# A helical minibinder on a methylguanine methyltransferase domain

The starting design is a 63-residue minibinder with two helices, set against the DNA-binding domain of a 6-O-methylguanine DNA methyltransferase from the Terrabacteria group.

Target: MDALMTFDESVYAAVRLIPRGRVATYGQIALLCGNPRASRAVGWALRRNPSPGAEIPCHRVVNREGRLAPAFAFGGPGAQRDLLEAEGVPFFADGRVDLKRCAWYGPKEGGSV

Starting design: SKEEIEIIRILIKKASSALRFLREMLKRGPKSKKERENIEEAINMLIDLIIQLIRELERREAQ

Structure prediction before any mutation:
């Protein structure tokens, strides 16, 4: 059953499920896709996404500290932040997303996923 | 749609496999208290994600 869906395809499908105004970490997407250790592979899959439109909301994926992707990933400085702020995602002053307020599900304090 | 529903079912199966893997890691003995806590946290997060997938499936099936 699962062999009919590539890893990249499962990443895109999982990311499409992140609600507007919520975020998930790369590690959380890797868990959902059946590969708990595949956080880097999630990042590469999102970089390979050829859809520049909003079909795959790649901007809703952040690292486990709430930090955004490098600027080149979304076409310029601040682009990911602008998209997330338009959705109501809260940020700390240092530029990290406030994961406690907007994670797709609530991460525990100090978690490594 | 029927395609989206099937995709969600596949993701639930993948997430369930990841959960089994994490439980096996606990069974084999974590190397440290911190590693044990990290694995337990990942398990709790994964259960939460599976619940969210089930809710999403129910929402789409009601349409």
């Amino acid at each position: 059953m699962d062999a009919l869906m590539t890893f990249d395809e499962s990443v895109y499908a999982a990311v499409r499920l992140i609600p507007r105004g919520r975020v998930a970490t790369y590690g959380q997407i890797a868990l959902l896709c059946g590969n708990p250790r595949a956080s880097r592979a999630v990042g590469w899959a999102l970089r390979r996404n050829p859809s520049p439109g909003a079909e795959i909301p790649c901007h809703r994926v952040v690292n486990r500290e709430g930090r955004l992707a490098p600027a080149f990933a979304f076409g310029g400085p601040g682009a990911q932040r602008d998209l997330l702020e338009a959705e109501g995602v809260p940020f700390f002053a240092d530029g990290r997303v406030d994961l406690k307020r907007c994670a797709w599900y609530g991460p525990k304090e100090g978690g490594s996923v | 749609s029927k395609e989206e529903i099937e995709i969600i079912r596949i993701l639930i199966k993948k997430a369930s496999s990841a959960l089994r893997f994490l439980r096996e890691m606990l069974k084999r003995g974590p190397k440290s208290k911190k590693e044990r806590e990290n694995i337990e946290e990942a398990i709790n997060m994964l259960i939460d994600l599976i619940i969210q997938l089930i809710r999403e499936l129910e929402r789409r099936e009601a349409q």

Binder helix 1 runs from a salt bridge between its Glu4 and target Arg16, past target Ala13, Ala14 and Cys33, to the loop bearing Gly34 and Pro36. Helix 2 covers target Leu31 and Leu32 and meets a second loop at Trp104 and Tyr105.

Nothing here is measured: all structures are predicted, and each effect is judged from the computed interface. Every mutant is compared with its parent, the best design up to that point.

## Q52N

Predicted binding is essentially unchanged by Q52N. Binder Gln52, in helix 2, only grazes target Trp104, whereas the shorter Asn hydrogen-bonds to the backbone of Tyr105 and touches Pro107. Binder Leu11 and Leu49 lose contact with target Ala13 and Trp104, respectively, which may offset the gain. The parent is retained.

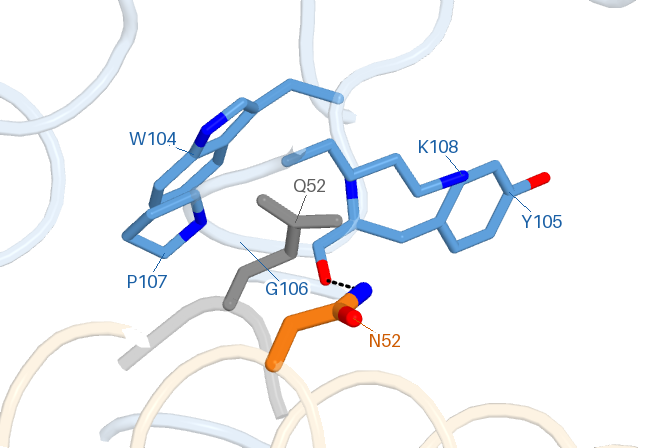
Q52N beside target Trp104 to Lys108, with the old side chain gray, the new one orange and target residues blue. In every panel, a dashed line is a polar contact in that particular model; some don't hold up in repeat predictions, and the text doesn't count them.

## L11A

L11A is predicted to weaken binding and is dropped. In helix 1, binder Leu11 covers target Ala13 and Ala14; with Ala in its place, no reliable pose emerges. Such small target side chains probably need a partner long enough to reach them.

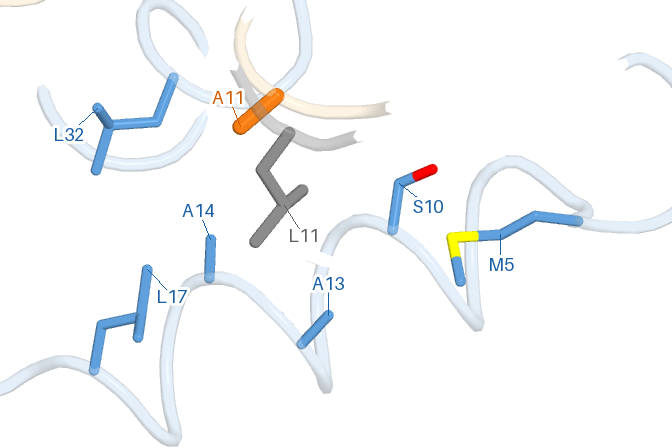
L11A near target Ser10, Ala13 and Ala14.

## K34R

The calculation is indifferent to K34R. Neither Lys nor Arg at this helix 2 position holds a steady contact with the target. Binder Gln52 gains a backbone hydrogen bond to target Trp104, and binder Leu53 reaches the same residue, but without net benefit. Lys stays.

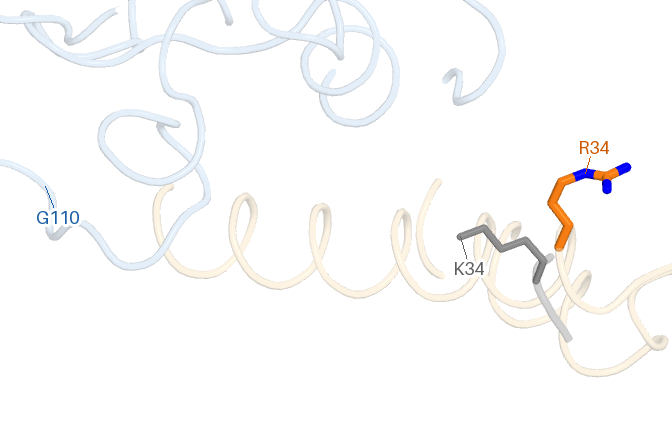
K34R with target Gly110.

## E41Q/L53F

E41Q/L53F, both in helix 2, is computed to be neutral. Binder position 41 has no lasting target contact as Glu or Gln. Phe53 extends the reach of Leu53 from target Leu32 to Leu17 and Trp104, but binder Leu11, Met45 and Leu49 each give up a contact. The ring seems to redistribute packing rather than add to it, and neither mutation is kept.

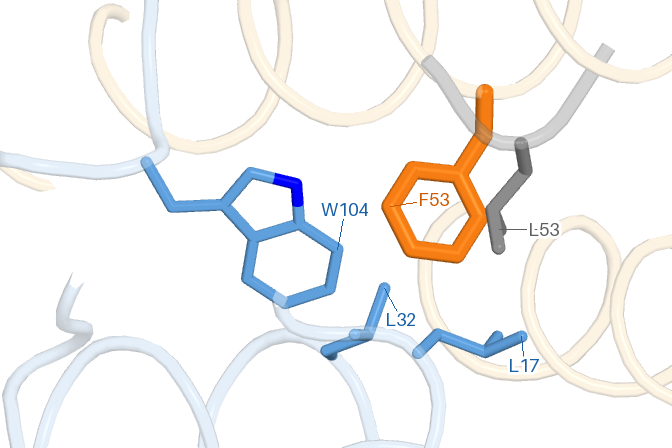
L53F among target Leu17, Leu32 and Trp104.

## M45T/D48I

Predicted binding is much stronger with M45T/D48I. In the parent, both of these helix 2 residues lie against target Tyr105. The compact Thr45 turns to target Gln28 and Leu31, while Ile48 stays on Tyr105. A hydrocarbon plausibly suits the aromatic ring better than a carboxylate, which is costly to strip of water, but the two mutations' shares cannot be separated. This mutant becomes the parent.

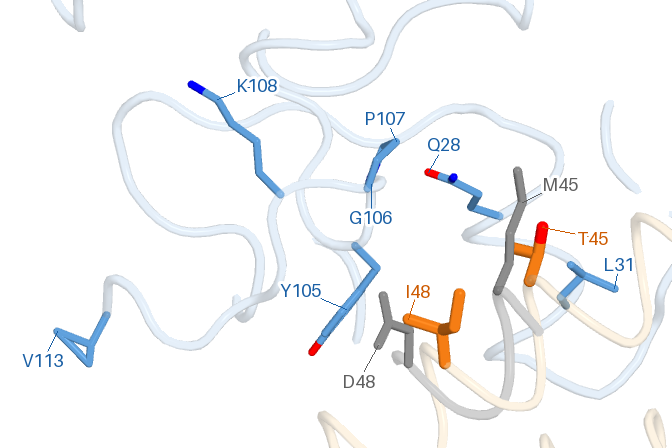
M45T/D48I with target Gln28, Leu31 and Tyr105.

## L46F

L46F is strongly disfavored by the calculation. Binder Leu46, in helix 2, rests on target Leu31, and the Phe mutant cannot be placed with confidence. The rigid ring may be too bulky for a space that leucine already fills, so Leu remains.

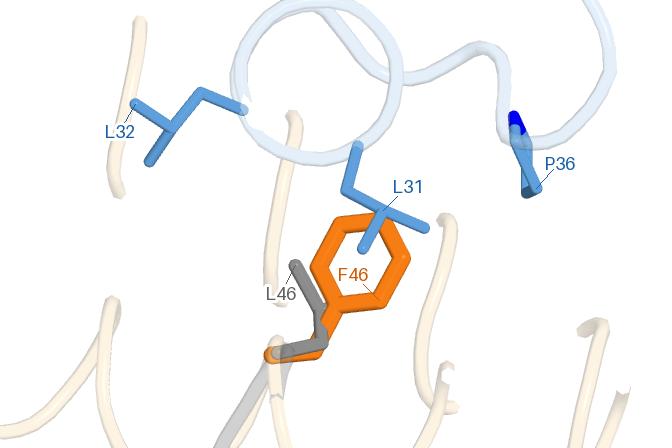
L46F, overlaid on the parent's pose, near target Leu31, Leu32 and Pro36.

## K14M/A42K

K14M/A42K is expected to hurt badly and is discarded. Binder Lys14, in helix 1, lies along target Ser10 and Cys33, while Ala42, in helix 2, just brushes target Leu31. The mutant has no dependable pose. Either the lost charge at 14 or the long, charged side chain at 42 could be responsible.

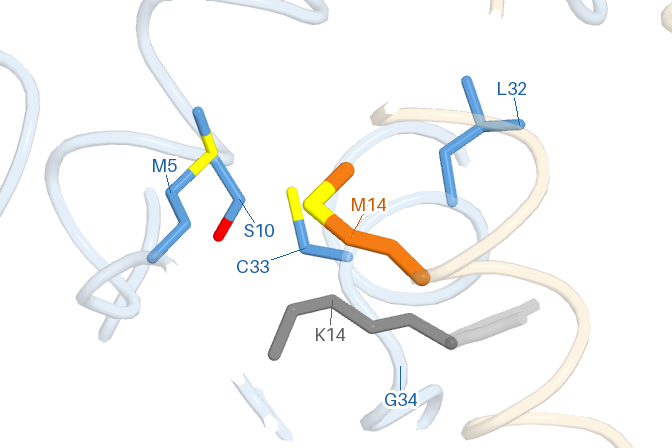
K14M near target Ser10 and Cys33.

## L11F/L46P

L11F/L46P is computed to be highly unfavorable, and the parent stands. Binder Leu11 now nestles among target Met5, Ser10, Ala13 and Ala14, with Leu46 on target Leu31; the mutant's placement is uncertain. Phe may crowd the first site, and proline, lacking a backbone NH, may disrupt helix 2. Either could suffice.

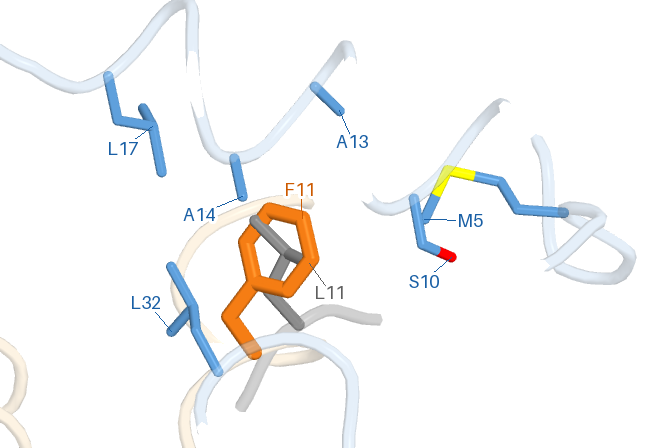
L11F near target Met5, Ser10, Ala13 and Ala14.

## I51T

I51T leaves predicted binding about where it was. This helix 2 position makes no persistent target contact with either side chain, which probably explains why added polarity matters little. It is not carried forward.

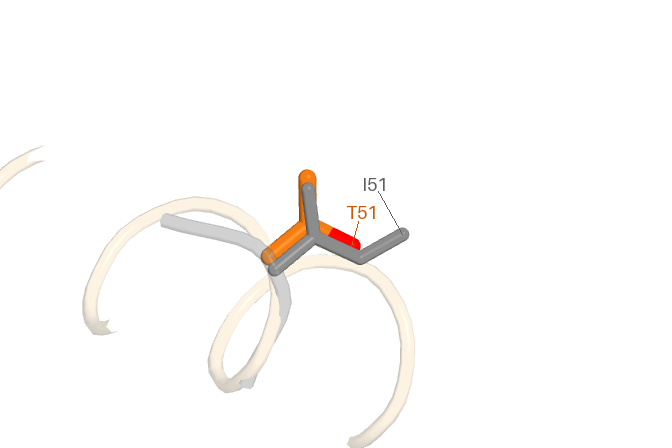
I51T, with no target residue close enough to be drawn.

## L22Y

Predicted binding is far weaker with L22Y. Binder Leu22, late in helix 1, sits against target Pro36, and the mutant yields no trustworthy pose. Aromatic rings often pair well with proline, but here the longer, hydroxyl-bearing Tyr may not fit. Leu is retained.

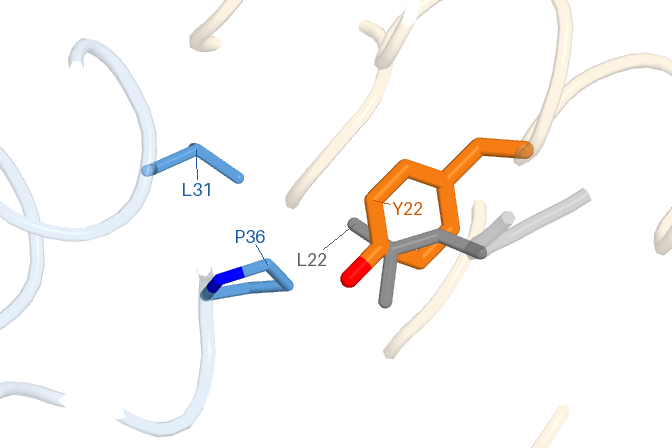
L22Y beside target Leu31 and Pro36.

## K14L/M25Y

The calculation heavily disfavors K14L/M25Y, both in helix 1. In the parent, Lys14 contacts target Ser10 and Cys33, and Met25 skims target Arg37. No convincing complex is found for the mutant, which is set aside. Position 14 again loses its charge, although the added ring at 25 could also be to blame.

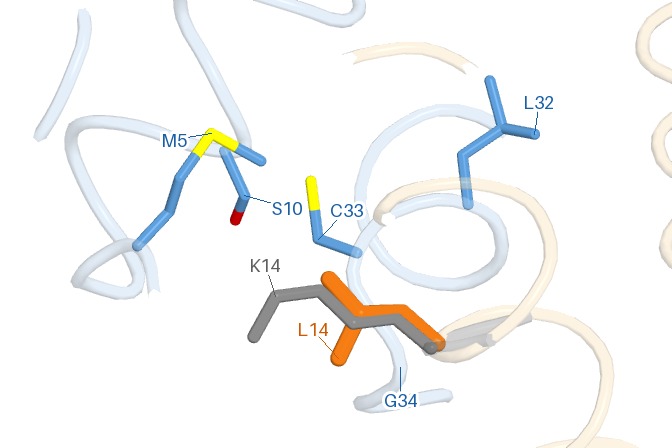
K14L, overlaid on the parent's pose, near target Ser10 and Cys33.

## I8F

I8F is computed to be unfavorable and is not kept. Both Ile and Phe at this helix 1 position touch target Leu17, so the contacts do not explain the loss.

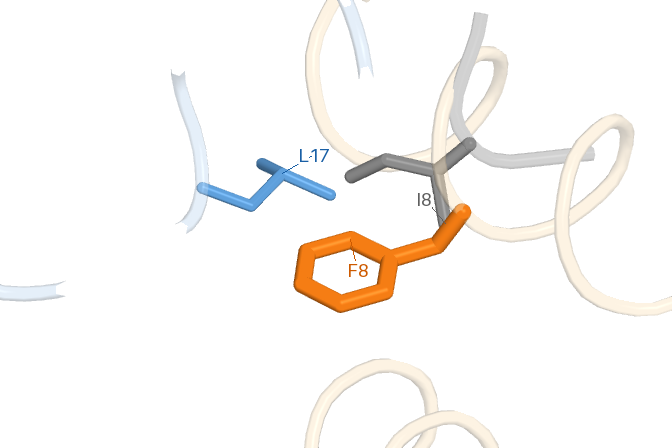
I8F against target Leu17.

## I10V/K14M

I10V/K14M is predicted to weaken binding sharply, so the parent stays. Binder Ile10 leans on target Met5, one helical turn from Lys14 on target Ser10 and Cys33. The mutant has no well-defined pose. Val may fall short of Met5, but the recurring losses with a nonpolar residue at 14 cast suspicion on that position, even though it is never the only change.

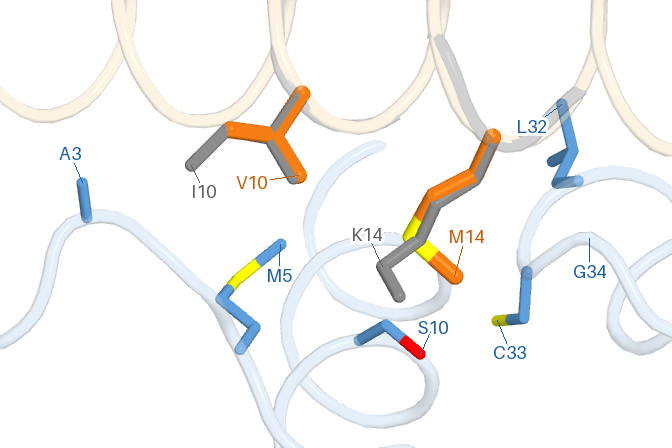
I10V/K14M, overlaid on the parent's pose, near target Met5, Ser10 and Cys33.

## L22Y/L53M

L22Y/L53M is expected to hurt severely and is dropped. It replaces the binder leucines that meet target Pro36 and Leu32, and leaves no credible pose. Since L22Y alone produces a large loss, little can be learned about Met53.

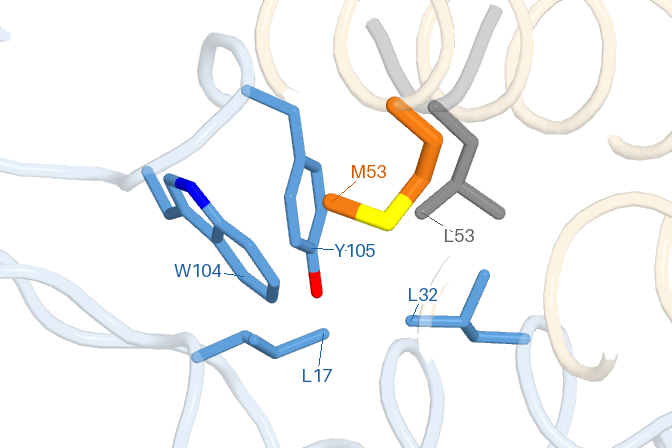
L53M near target Leu17, Leu32, Trp104 and Tyr105.

## Q52N on the M45T/D48I parent

In this background, Q52N is computed to be highly favorable. Binder Gln52 lies against target Tyr105; Asn hydrogen-bonds to that residue's backbone and fits against Gly106 and Pro107. Binder Leu53 and Glu56 also reach Pro107, and binder Glu41 forms a salt bridge with target Arg64, though binder Leu11 loses target Ala13.

The same hydrogen bond brought no net gain in the starting design. Thr45 and Ile48 may seat helix 2 so that the short amide can now draw its neighbors onto the loop. This mutant becomes the parent.

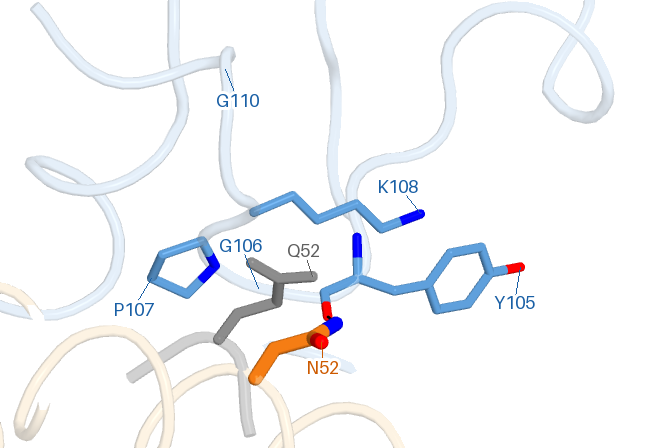
Q52N beside target Tyr105, Gly106 and Pro107.

## E6R

E6R has no appreciable effect on predicted binding. Binder Glu6, in helix 1, has no stable target contact, and Arg only just reaches target Asp2. The opposite charges are probably too loosely paired to matter, and Glu stays.

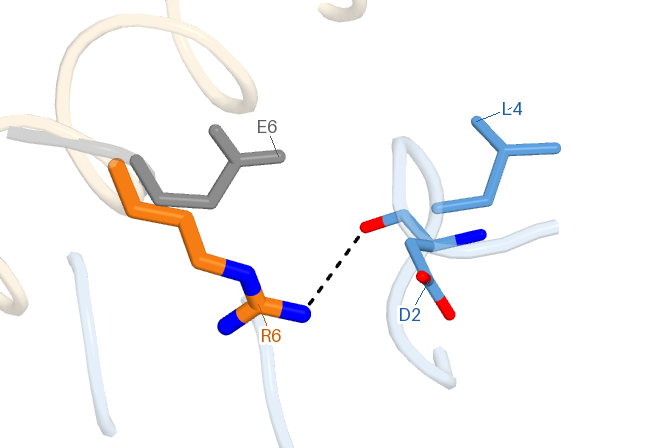
E6R near target Asp2 and Leu4.

## A15F

A15F is strongly disfavored by the calculation and goes no further. Binder Ala15, in helix 1, lightly touches target Leu31 and Leu32, and the Phe mutant cannot be reliably positioned. A light contact need not mean spare room: alanine's smallness may be what lets the helix lie close.

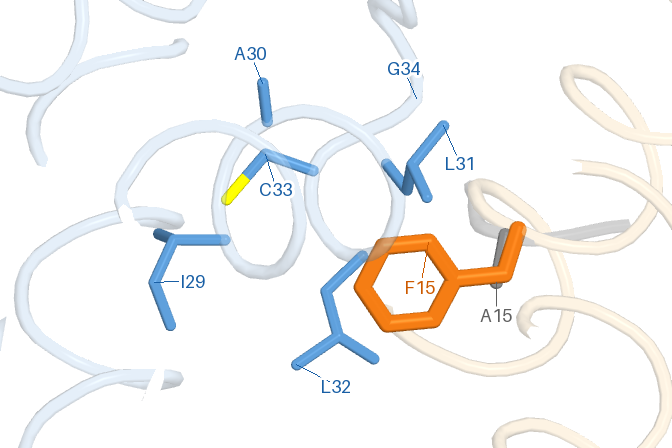
A15F, overlaid on the parent's pose, beside target Ile29 to Gly34.

## K14R

With K14R, predicted binding holds level. Binder Lys14 lies on target Ser10 and Cys33. Arg keeps Cys33, adds Met5, forms a salt bridge with Asp2, and hydrogen-bonds to Ser10 and the backbones of Asp2 and Met5. Binder Arg59 also meets target Glu109. The cost of desolvating these polar groups may cancel their gains. Lys is retained, but the tolerance of Arg fits a preference for a long, positive side chain.

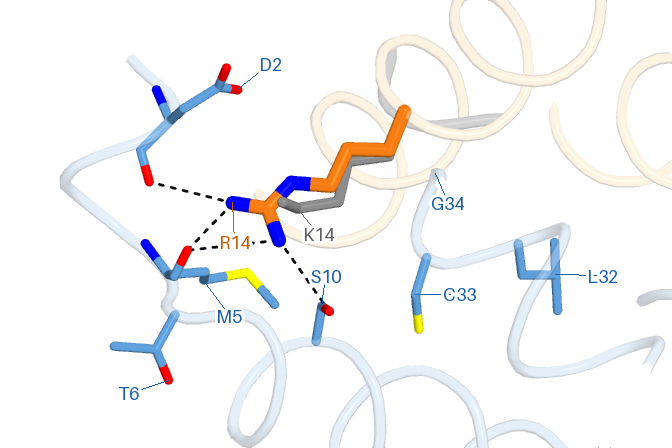
K14R among target Asp2, Met5, Ser10 and Cys33.

## L49F

L49F is predicted to strengthen binding. Binder Leu49, in helix 2, touches target Leu32 and Tyr105; Phe keeps both and adds Gln28, Trp104 and Gly106. Binder Ile7 and Leu11 also gain contact with target Ala13 and Leu32, respectively. The ring appears to fill available space between the target's helix and its aromatic loop, and the mutation is kept.

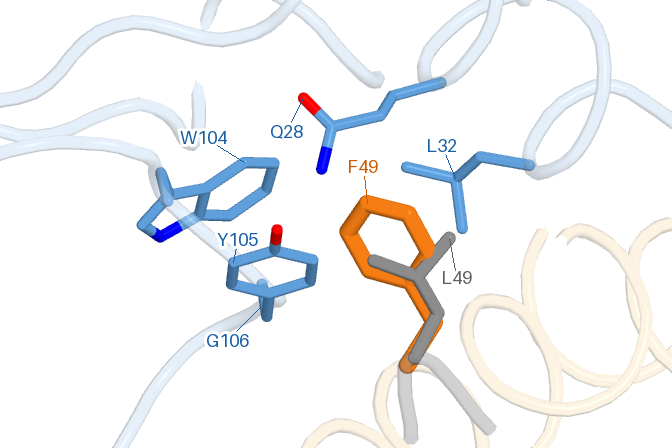
L49F among target Gln28, Leu32, Trp104, Tyr105 and Gly106.

## The final design: M45T/D48I/L49F/Q52N

The best design carries M45T/D48I/L49F/Q52N, all in helix 2. Its interface is confidently modelled, and its predicted binding is much stronger than that of the starting design.

Final design: SKEEIEIIRILIKKASSALRFLREMLKRGPKSKKERENIEEAINTLIIFIINLIRELERREAQ

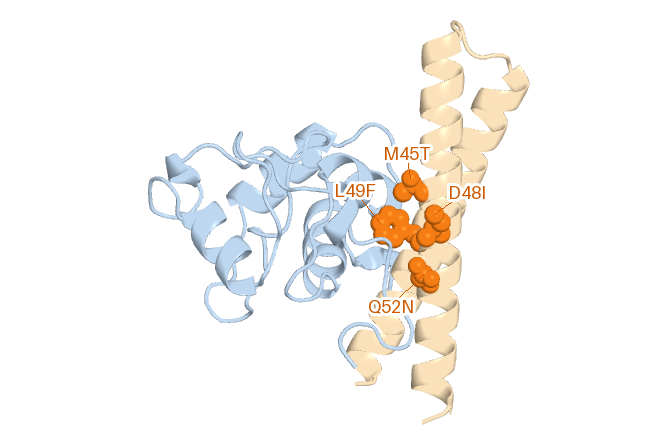
The final complex, with the target pale blue, the binder pale orange and the mutated side chains as orange spheres.

## What the target wants from a binder

The predictions favor a helix fitted closely to target Leu31, Leu32 and the loop from Trp104 to Pro107. On the binder, that means Thr45 and Ile48 as a pair beside target Tyr105, aromatic Phe49 bridging helix and loop, and, with that pair present, Asn52 bonding to the loop's backbone. Leu46 suits target Leu31.

Along binder helix 1, they favor aliphatic side chains of the existing size: Ile8, Leu11 over target Ala14, small Ala15 by target Leu32, and Leu22 on target Pro36. Position 14 appears to need Lys or Arg near target Ser10 and Cys33, although the evidence against nonpolar replacements comes only from double mutants.

The calculations argue against the aromatic replacements tried at binder positions 8, 15, 22 and 46, and against shrinking Leu11 to Ala. The changes tried at peripheral positions 6, 34 and 51 offer no predicted gain.